# Nanobody substitutions against a Bacteroidota thiamine S protein

Target, thiamine S protein (possibly one domain of it): MATVIIPTPLRKFTDQQASVKLDAETVQAAIDRLIELYPVLAQHLLDKEGQVRAFVRIFLEDEDILALDGPNTALKSDSTLSIIPAIAGGIDL

Starting nanobody (VHH): EVQLVESGGGLVQPGGSLRLSCAASGFTFSSYYMSWVRQAPGKGLEWIGRISDSGRAIYNPSLQSLVTISRDNSKNTLYLQMNSLRAEDTATYYCARNSKKAWGYSYWGQGTTVTVSS

Modelled complex:
């Protein structure tokens, strides 16, 4: 199972868990499984068109997935995804 | 050439149900995530949900109790079942193919219009 690290401001929506383990073969599948488990996360991670918000970055280990295969980036059972809300400049969402 | 053609829209009374279809061609339908998105008159786009290549769906939480997305890969067809329709569900409904390379949609259908009115 891949591990998804939950940013601190969103942990109130994941039963206070700092990470969630998911069965997923790609980053897209992992995000969708996370939202399936915790539907309120959709309002915080996805824009009105249902896509990951521009200020949300996703890293596989230490690499931004946009430098890899984006949503189709493959995952392994020991993979760690980090969800990083990029709220640079001070206003917390 | 990739084509997505929605059908099944029309006039329906409040409380009614409607099933929309999206016929896909020009690509390997079974390998793509697909989404439904709607736009009410004078409003922005609103995501309804998406379905994986294996048939698992997630939904906009505000609509989750009203809609069901399914797909039939043998017929290259995406479906949207809508129940307990209200006037606020009046909109143009689009099917869209999710991109594999980036967040976003690589193709959109032309839309089908649903009007909920007595």
């Amino acid at each position: 199972m891949a591990t998804v690290i939950i940013p601190t401001p969103l942990r109130k929506f994941t039963d206070q868990q700092a990470s969630v383990k998911l069965d997923a073969e790609t980053v897209q599948a992992a995000i969708d499984r996370l939202i399936e488990l915790y539907p309120v996360l959709a309002q915080h991670l996805l824009d009105k068109e249902g896509q990951v918000r521009a200020f949300v970055r996703i890293f596989l280990e230490d690499e931004d997935i946009l430098a890899l295969d984006g949503p189709n980036t493959a995952l392994k059972s020991d993979s760690t995804l980090s969800i990083i809300p990029a709220i640079a400049g001070g206003i917390d969402l | 050439e990739v084509q997505l053609v929605e059908s099944g829209g029309g006039l329906v009374q409040p409380g009614g149900s409607l099933r929309l279809s999206c016929a896909a061609s020009g690509f390997t339908f079974s390998s793509y995530y697909m989404s439904w998105v709607r736009q009410a008159p004078g409003k922005g786009l609103e995501w309804i949900g998406r379905i994986s290549d294996s048939g698992r769906a997630i939904y906009n939480p505000s609509l989750q109790s009203l809609v069901t997305i399914s797909r039939d890969n043998s017929k290259n067809t995406l479906y949207l079942q809508m129940n307990s329709l209200r006037a606020e569900d009046t909109a143009t409904y689009y099917c869209a193919r999710n991109s594999k390379k980036a967040w976003g949609y690589s193709y959109w259908g032309q839309g089908t219009t649903v009007t909920v009115s007595s």

The site combined a helical face bearing the target's acidic Asp32 and Glu36, a loop from Leu46 to Val52, and a hydrophobic patch formed by Val52, Ile58, Ile65 and Pro71. In the starting design, CDR2 lay against the helix, framework Leu45 and Trp47 met the loop, and CDR3 reached both loop and patch. Numbering runs sequentially along each chain and follows no antibody scheme.

All structures and outcomes here were computational predictions, untested by experiment. Each round altered the incumbent, the best design up to that point.

## Round 1: R50L+R56Q

R50L+R56Q was predicted to be very harmful, and the starting design stayed. Binder Arg50 and Arg56 in CDR2 had formed salt bridges with target Asp32 and Glu36, respectively. The variant had no reliable pose, plausibly because neutral side chains left both acids without a countercharge.

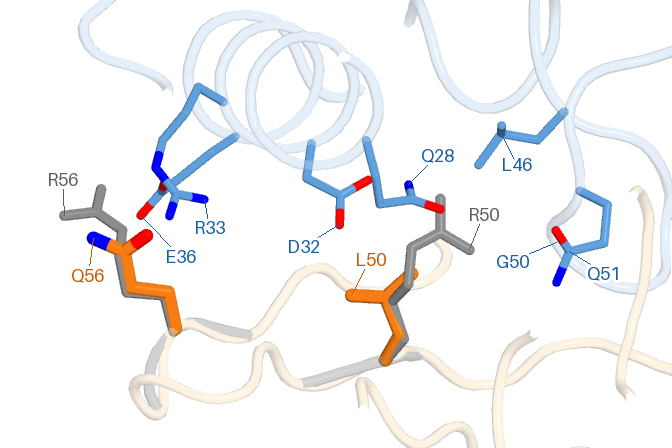
R50L+R56Q overlaid on the earlier pose near target Asp32 and Glu36, with old side chains gray, new ones orange and target residues blue. In every panel, a dashed line is a polar contact in that particular model; the text follows the consensus of the predictions, so the two can differ.

## Round 2: Y33T+K101H+Y105T

With Y33T+K101H+Y105T, predicted binding was much weaker. Binder Tyr33 in CDR1 had rested against target Gln28, while binder Tyr105 in CDR3 had hydrogen-bonded to target Gln51 and the Glu49 backbone. Binder Lys101 had only grazed the target. Threonines may have been too short to replace the tyrosines, but no dependable pose was available to show this.

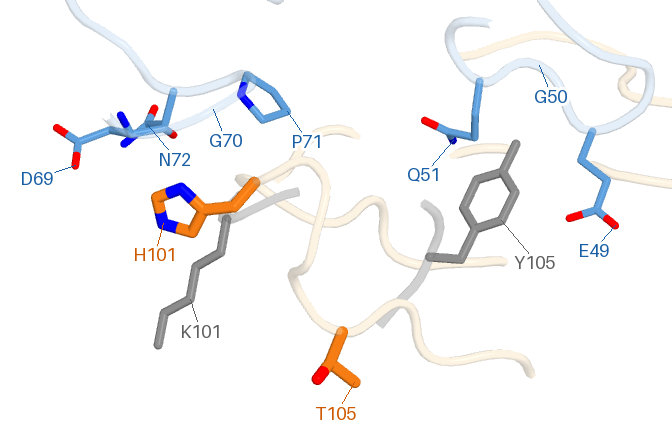
Y105T+K101H overlaid on the earlier pose near target Glu49, Gln51 and Asp69.

## Round 3: R56L+K100P+Y105L

The R56L+K100P+Y105L variant was expected to be a far weaker binder, and its placement was uncertain. Leucine could supply neither the salt bridge of binder Arg56 nor the side-chain hydrogen bonding of Tyr105. Proline in place of the lightly contacting Lys100 may also have constrained CDR3.

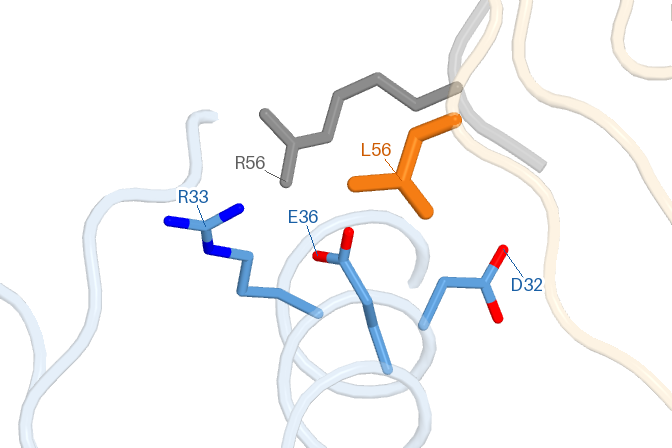
R56L beside target Asp32, Arg33 and Glu36.

## Round 4: I58G+Y105R

Predicted binding became much weaker with I58G+Y105R, and no clear pose emerged. Glycine removed the binder Ile58 side chain that had lain against target Asp32, Ile35 and Glu36. Arginine at binder position 105 might have paired with target Glu49, but charge matching evidently did not rescue the combination.

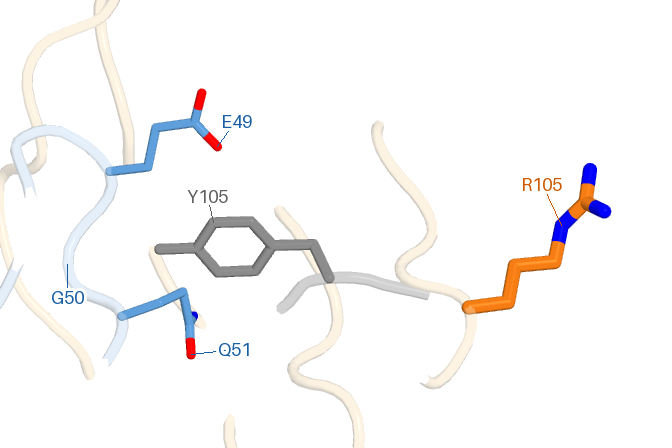
Y105R overlaid on the earlier pose near target Glu49, Gly50 and Gln51.

## Round 5: R50K+G104T

R50K+G104T was predicted to be strongly harmful. Binder Arg50 had both paired with target Asp32 and hydrogen-bonded to the target's Gly50 backbone, a double role harder for lysine to fill. Threonine added a branched side chain where binder Gly104 had made a backbone hydrogen bond to target Gln51. The variant could not be placed reliably, leaving the cause open.

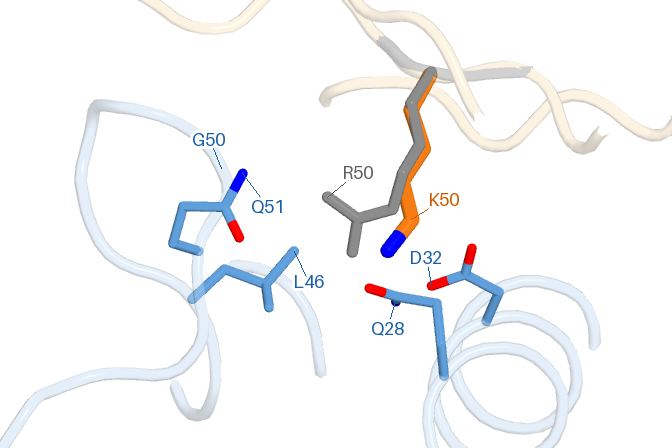
R50K overlaid on the earlier pose near target Asp32 and Gly50.

## Round 6: R50K+A102Y+Y105N

With R50K+A102Y+Y105N, predicted binding was stronger, and this variant became the incumbent. Binder Lys50 kept the salt bridge to target Asp32 but lacked arginine's other contacts. In CDR3, Asn105 retained a hydrogen bond to target Gln51, and binder Tyr102 skimmed target Leu66 and Pro71.

Elsewhere, binder Trp103 and Trp108 gained contact with target Gln28 and Glu49, respectively, while binder Ile58 lost target Ile35. A small shift in seating may explain the benefit, though no substitution was isolated. Lysine at position 50 was thus tolerable in this setting.

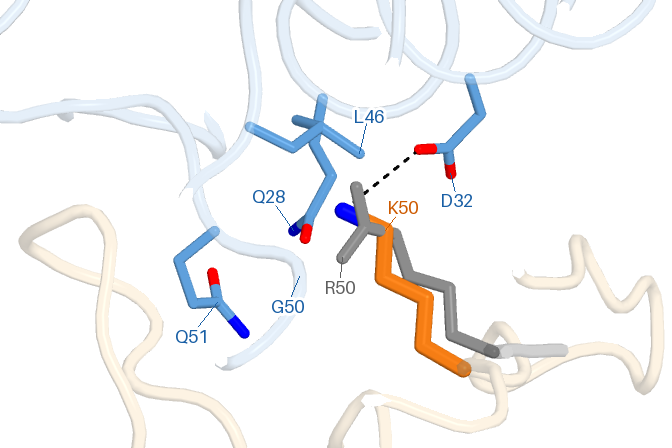
R50K beside target Gln28, Asp32 and Gly50.

## Round 7: Y33L+K50R+G104H

Y33L+K50R+G104H gave much weaker predicted binding and was dropped. No trustworthy pose was found. Since binder Arg50 had already fitted against target Asp32 in the starting design, the likelier causes were loss of the binder's Tyr33 ring from target Gln28, or histidine beside target Gln51.

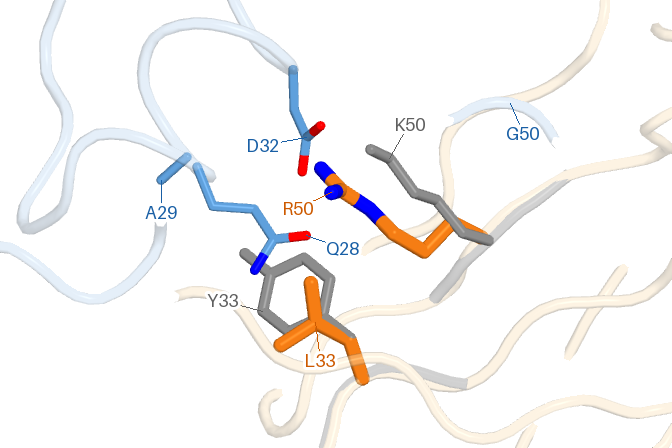
K50R+Y33L overlaid on the earlier pose near target Gln28 and Asp32.

## Round 8: Y102E+G104R

Y102E+G104R was predicted to be helpful, and both substitutions were carried forward. Binder Glu102 only brushed target Pro71, and binder Arg104 kept the backbone hydrogen bond that glycine had made to target Gln51. These contacts did not explain the gain, but they showed that the bond did not require glycine.

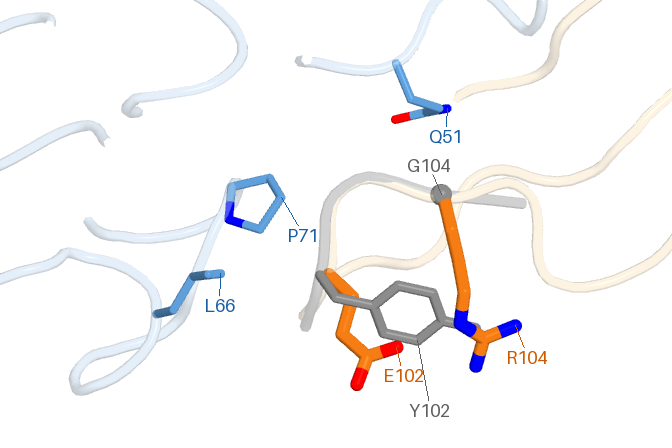
G104R+Y102E beside target Gln51, Leu66 and Pro71.

## Round 9: R56N+N105Q

The R56N+N105Q variant was expected to be a much weaker binder than the new incumbent, and its pose was unresolved. Asparagine removed the binder charge facing target Glu36. Glutamine kept the amide of binder Asn105, but its extra methylene may have misaligned the hydrogen bond to target Gln51.

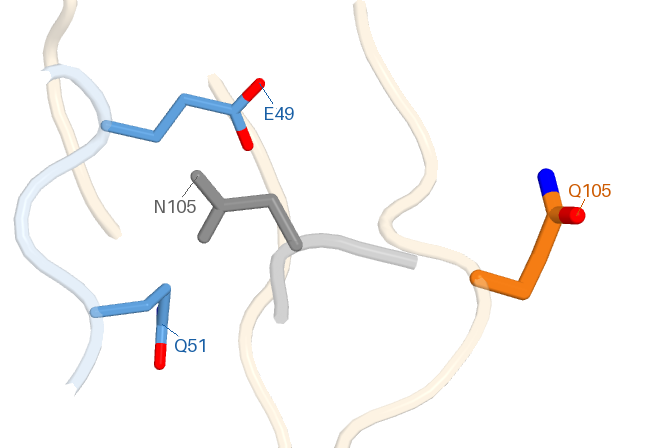
N105Q overlaid on the earlier pose near target Glu49 and Gln51.

## Round 10: Y33W+R56Y+K100R

Predicted binding was far weaker after Y33W+R56Y+K100R, with no convincing pose. Binder Lys100 had shared a backbone-to-backbone hydrogen bond with target Asn72, which arginine could in principle preserve. Losing the salt bridge to target Glu36, or crowding target Gln28 with tryptophan, seemed the more plausible explanations.

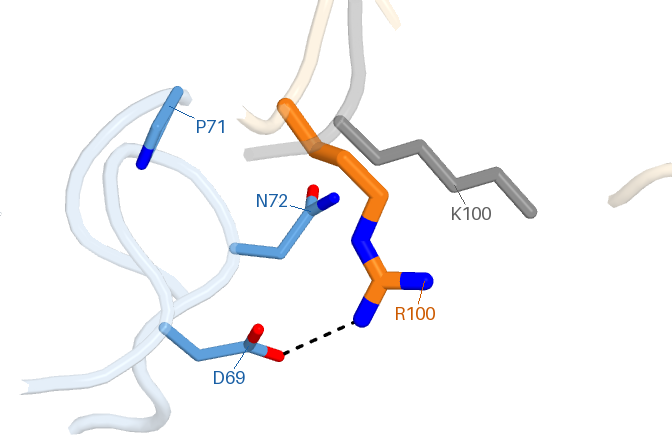
K100R beside target Asp69, Pro71 and Asn72.

## Round 11: I58N+E102D

I58N+E102D was predicted to be very harmful. Binder Ile58 had nestled against target Asp32 and Glu36, whose side chains offer nonpolar carbons as well as charged tips. Polar asparagine may have covered these poorly. Binder Glu102 had made little contact, but without a reliable pose an effect of shortening it could not be excluded.

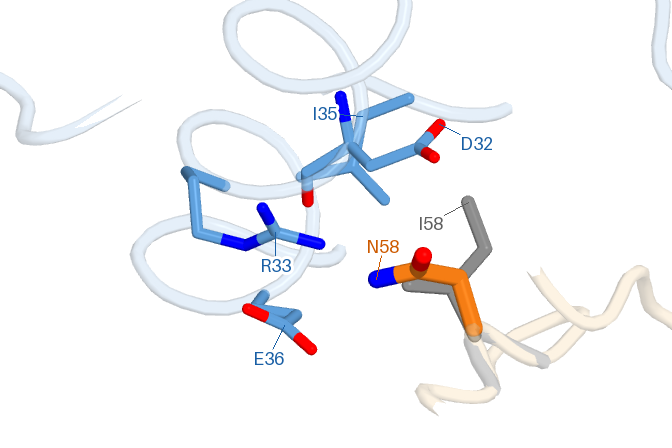
I58N overlaid on the earlier pose near target Asp32, Ile35 and Glu36.

## Round 12: Y33M+K101F+N105K

Y33M+K101F+N105K made for a much weaker expected binder, of uncertain orientation. Methionine replaced the ring against target Gln28, phenylalanine removed a positive charge near target Asp69, and lysine replaced the amide bonded to target Gln51. Any of these could have contributed.

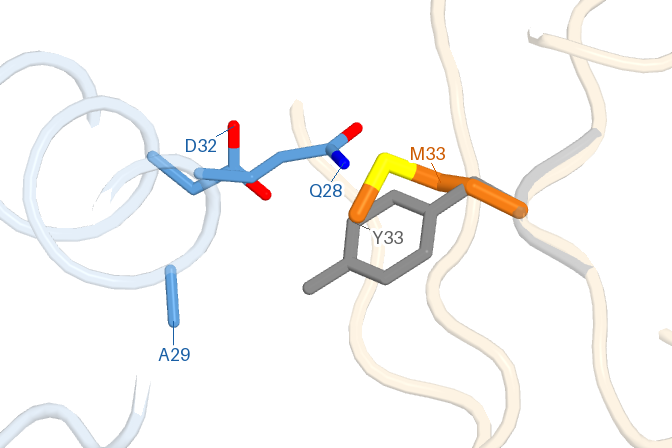
Y33M overlaid on the earlier pose near target Gln28, Ala29 and Asp32.

## Round 13: Y33D+K50T+W103N

For Y33D+K50T+W103N, predicted binding was far weaker, and no pose was dependable. Binder Trp103 had spanned target Val27, Gln28, Val52, Ile58, Ile65 and Pro71, a mostly hydrophobic surface ill suited to a small amide. Threonine also removed the countercharge to target Asp32, while binder Asp33 probably brought a repelling charge nearby.

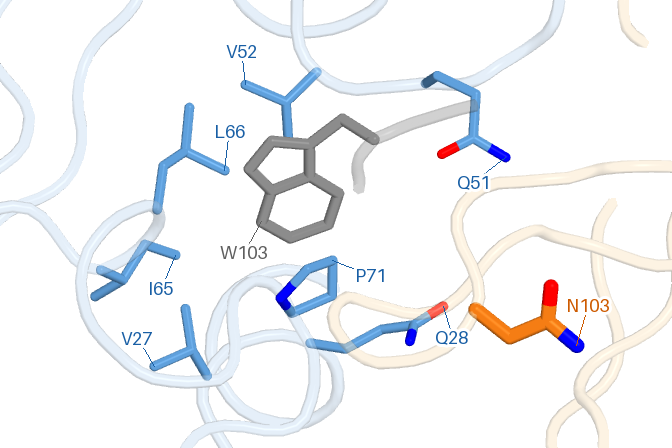
W103N overlaid on the earlier pose near target Val27, Val52, Ile65 and Pro71.

## Round 14: K50R+S106D

The K50R+S106D variant was expected to be a stronger binder and replaced the incumbent. Binder Arg50 kept the salt bridge to target Asp32, regained packing against it and again hydrogen-bonded to the target's Gly50 backbone. Binder Pro61 and Asn105 gained packing against target Gln43 and Gln51, respectively.

Neither serine nor aspartate at CDR3 position 106 contacted the target consistently. Arginine's broad guanidinium group, able to serve two partners, was therefore the likelier source of the gain, although an indirect effect of binder Asp106 remained possible.

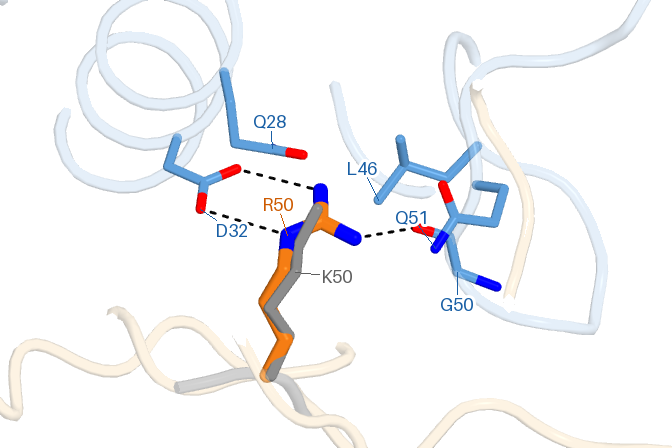
K50R beside target Asp32, Leu46 and Gly50.

## Round 15: E102T+N105F

E102T+N105F was predicted to be highly harmful and was set aside. In the incumbent, Asn105 hydrogen-bonded to both target Gln51 and the target's Glu49 backbone, whereas binder Glu102 stayed peripheral. The phenylalanine side chain could form neither bond, which may be why the variant had no settled pose.

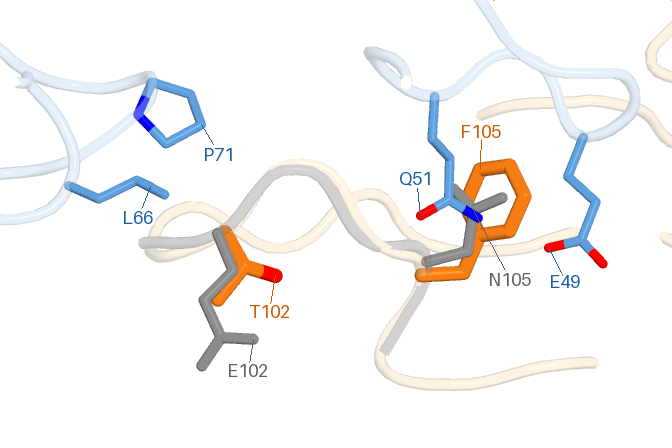
N105F+E102T beside target Glu49, Gln51, Leu66 and Pro71.

## Round 16: K100S+W103K

K100S+W103K left predicted binding much weaker and the pose in doubt. Replacing binder Trp103 with lysine offered the hydrophobic patch a flexible, charged chain instead of a broad ring, probably a costly exchange. Serine may also have lost the packing of binder Lys100 against target Asn72.

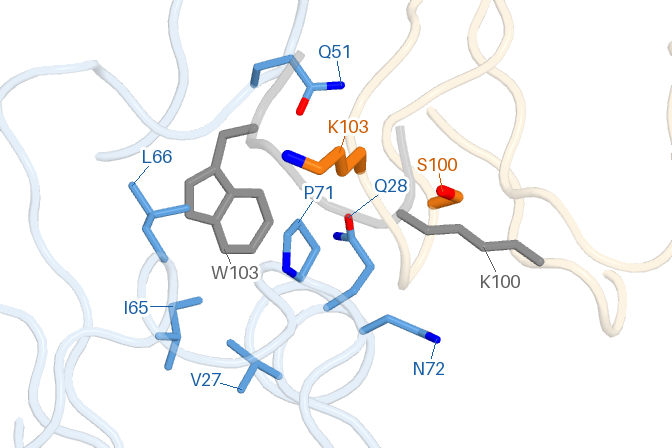
W103K+K100S overlaid on the earlier pose near target Ile65, Pro71 and Asn72.

## Round 17: R56H+A57V+W103P

R56H+A57V+W103P was predicted to be very harmful. Binder Pro103 merely grazed target Gln51, Val52, Leu66 and Pro71, giving up tryptophan's extensive packing. Binder His56 made a hydrogen bond to target Glu36 in place of the salt bridge, and binder Val57 lost alanine's faint contact with that acid. Binder Arg50, Ile58 and Pro61 each lost a packing contact too, suggesting that the interface had loosened more widely.

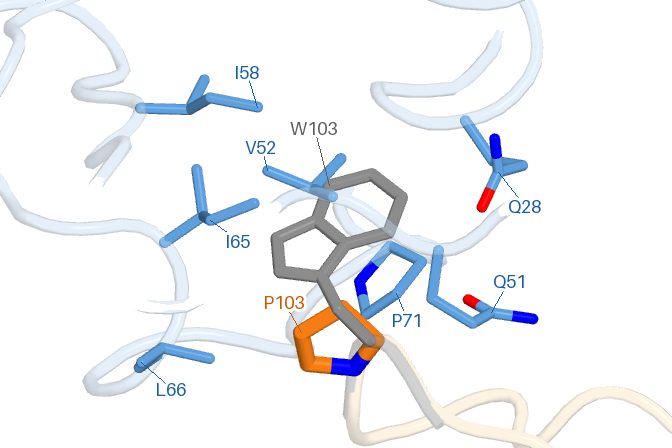
W103P beside target Val52, Ile58, Ile65 and Pro71.

## Final design: A102E+G104R+Y105N+S106D

The best design was the round 14 variant: EVQLVESGGGLVQPGGSLRLSCAASGFTFSSYYMSWVRQAPGKGLEWIGRISDSGRAIYNPSLQSLVTISRDNSKNTLYLQMNSLRAEDTATYYCARNSKKEWRNDYWGQGTTVTVSS

Its predicted binding was far stronger than that of the starting design, and its interface was modelled with confidence. All four net substitutions lay in CDR3, since binder position 50 had returned to arginine.

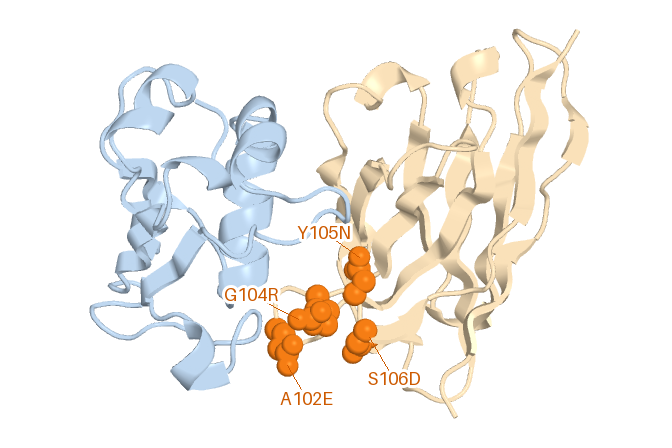
The whole final complex, with the target pale blue, the binder pale orange and side chains that differ from the start as orange spheres.

## What the predictions favored

The predictions favored tryptophan at binder position 103 to cover the hydrophobic patch, and positive charges facing the acidic helix: arginine at 50 for target Asp32, with lysine tolerated, and arginine at 56 for target Glu36. Binder Tyr33 and Ile58 supplied aromatic and aliphatic packing alongside.

At the target's Glu49 to Gln51 stretch, the favored binder offered a short hydrogen-bonding amide at 105, a backbone hydrogen bond from Arg104, and framework packing from Val37, Leu45, Trp47 and Trp108. Binder Lys100 met target Asn72, and binder Lys101 formed a salt bridge with target Asp69. Binder positions 102 and 106 contributed little direct contact.

Because substitutions always came in groups, these preferences remained inferences. On that basis, the predictions argued against removing the binder's charge at 50 or 56, replacing its Tyr33, Ile58 or Trp103, or exchanging its Asn105 for a longer or purely hydrophobic side chain.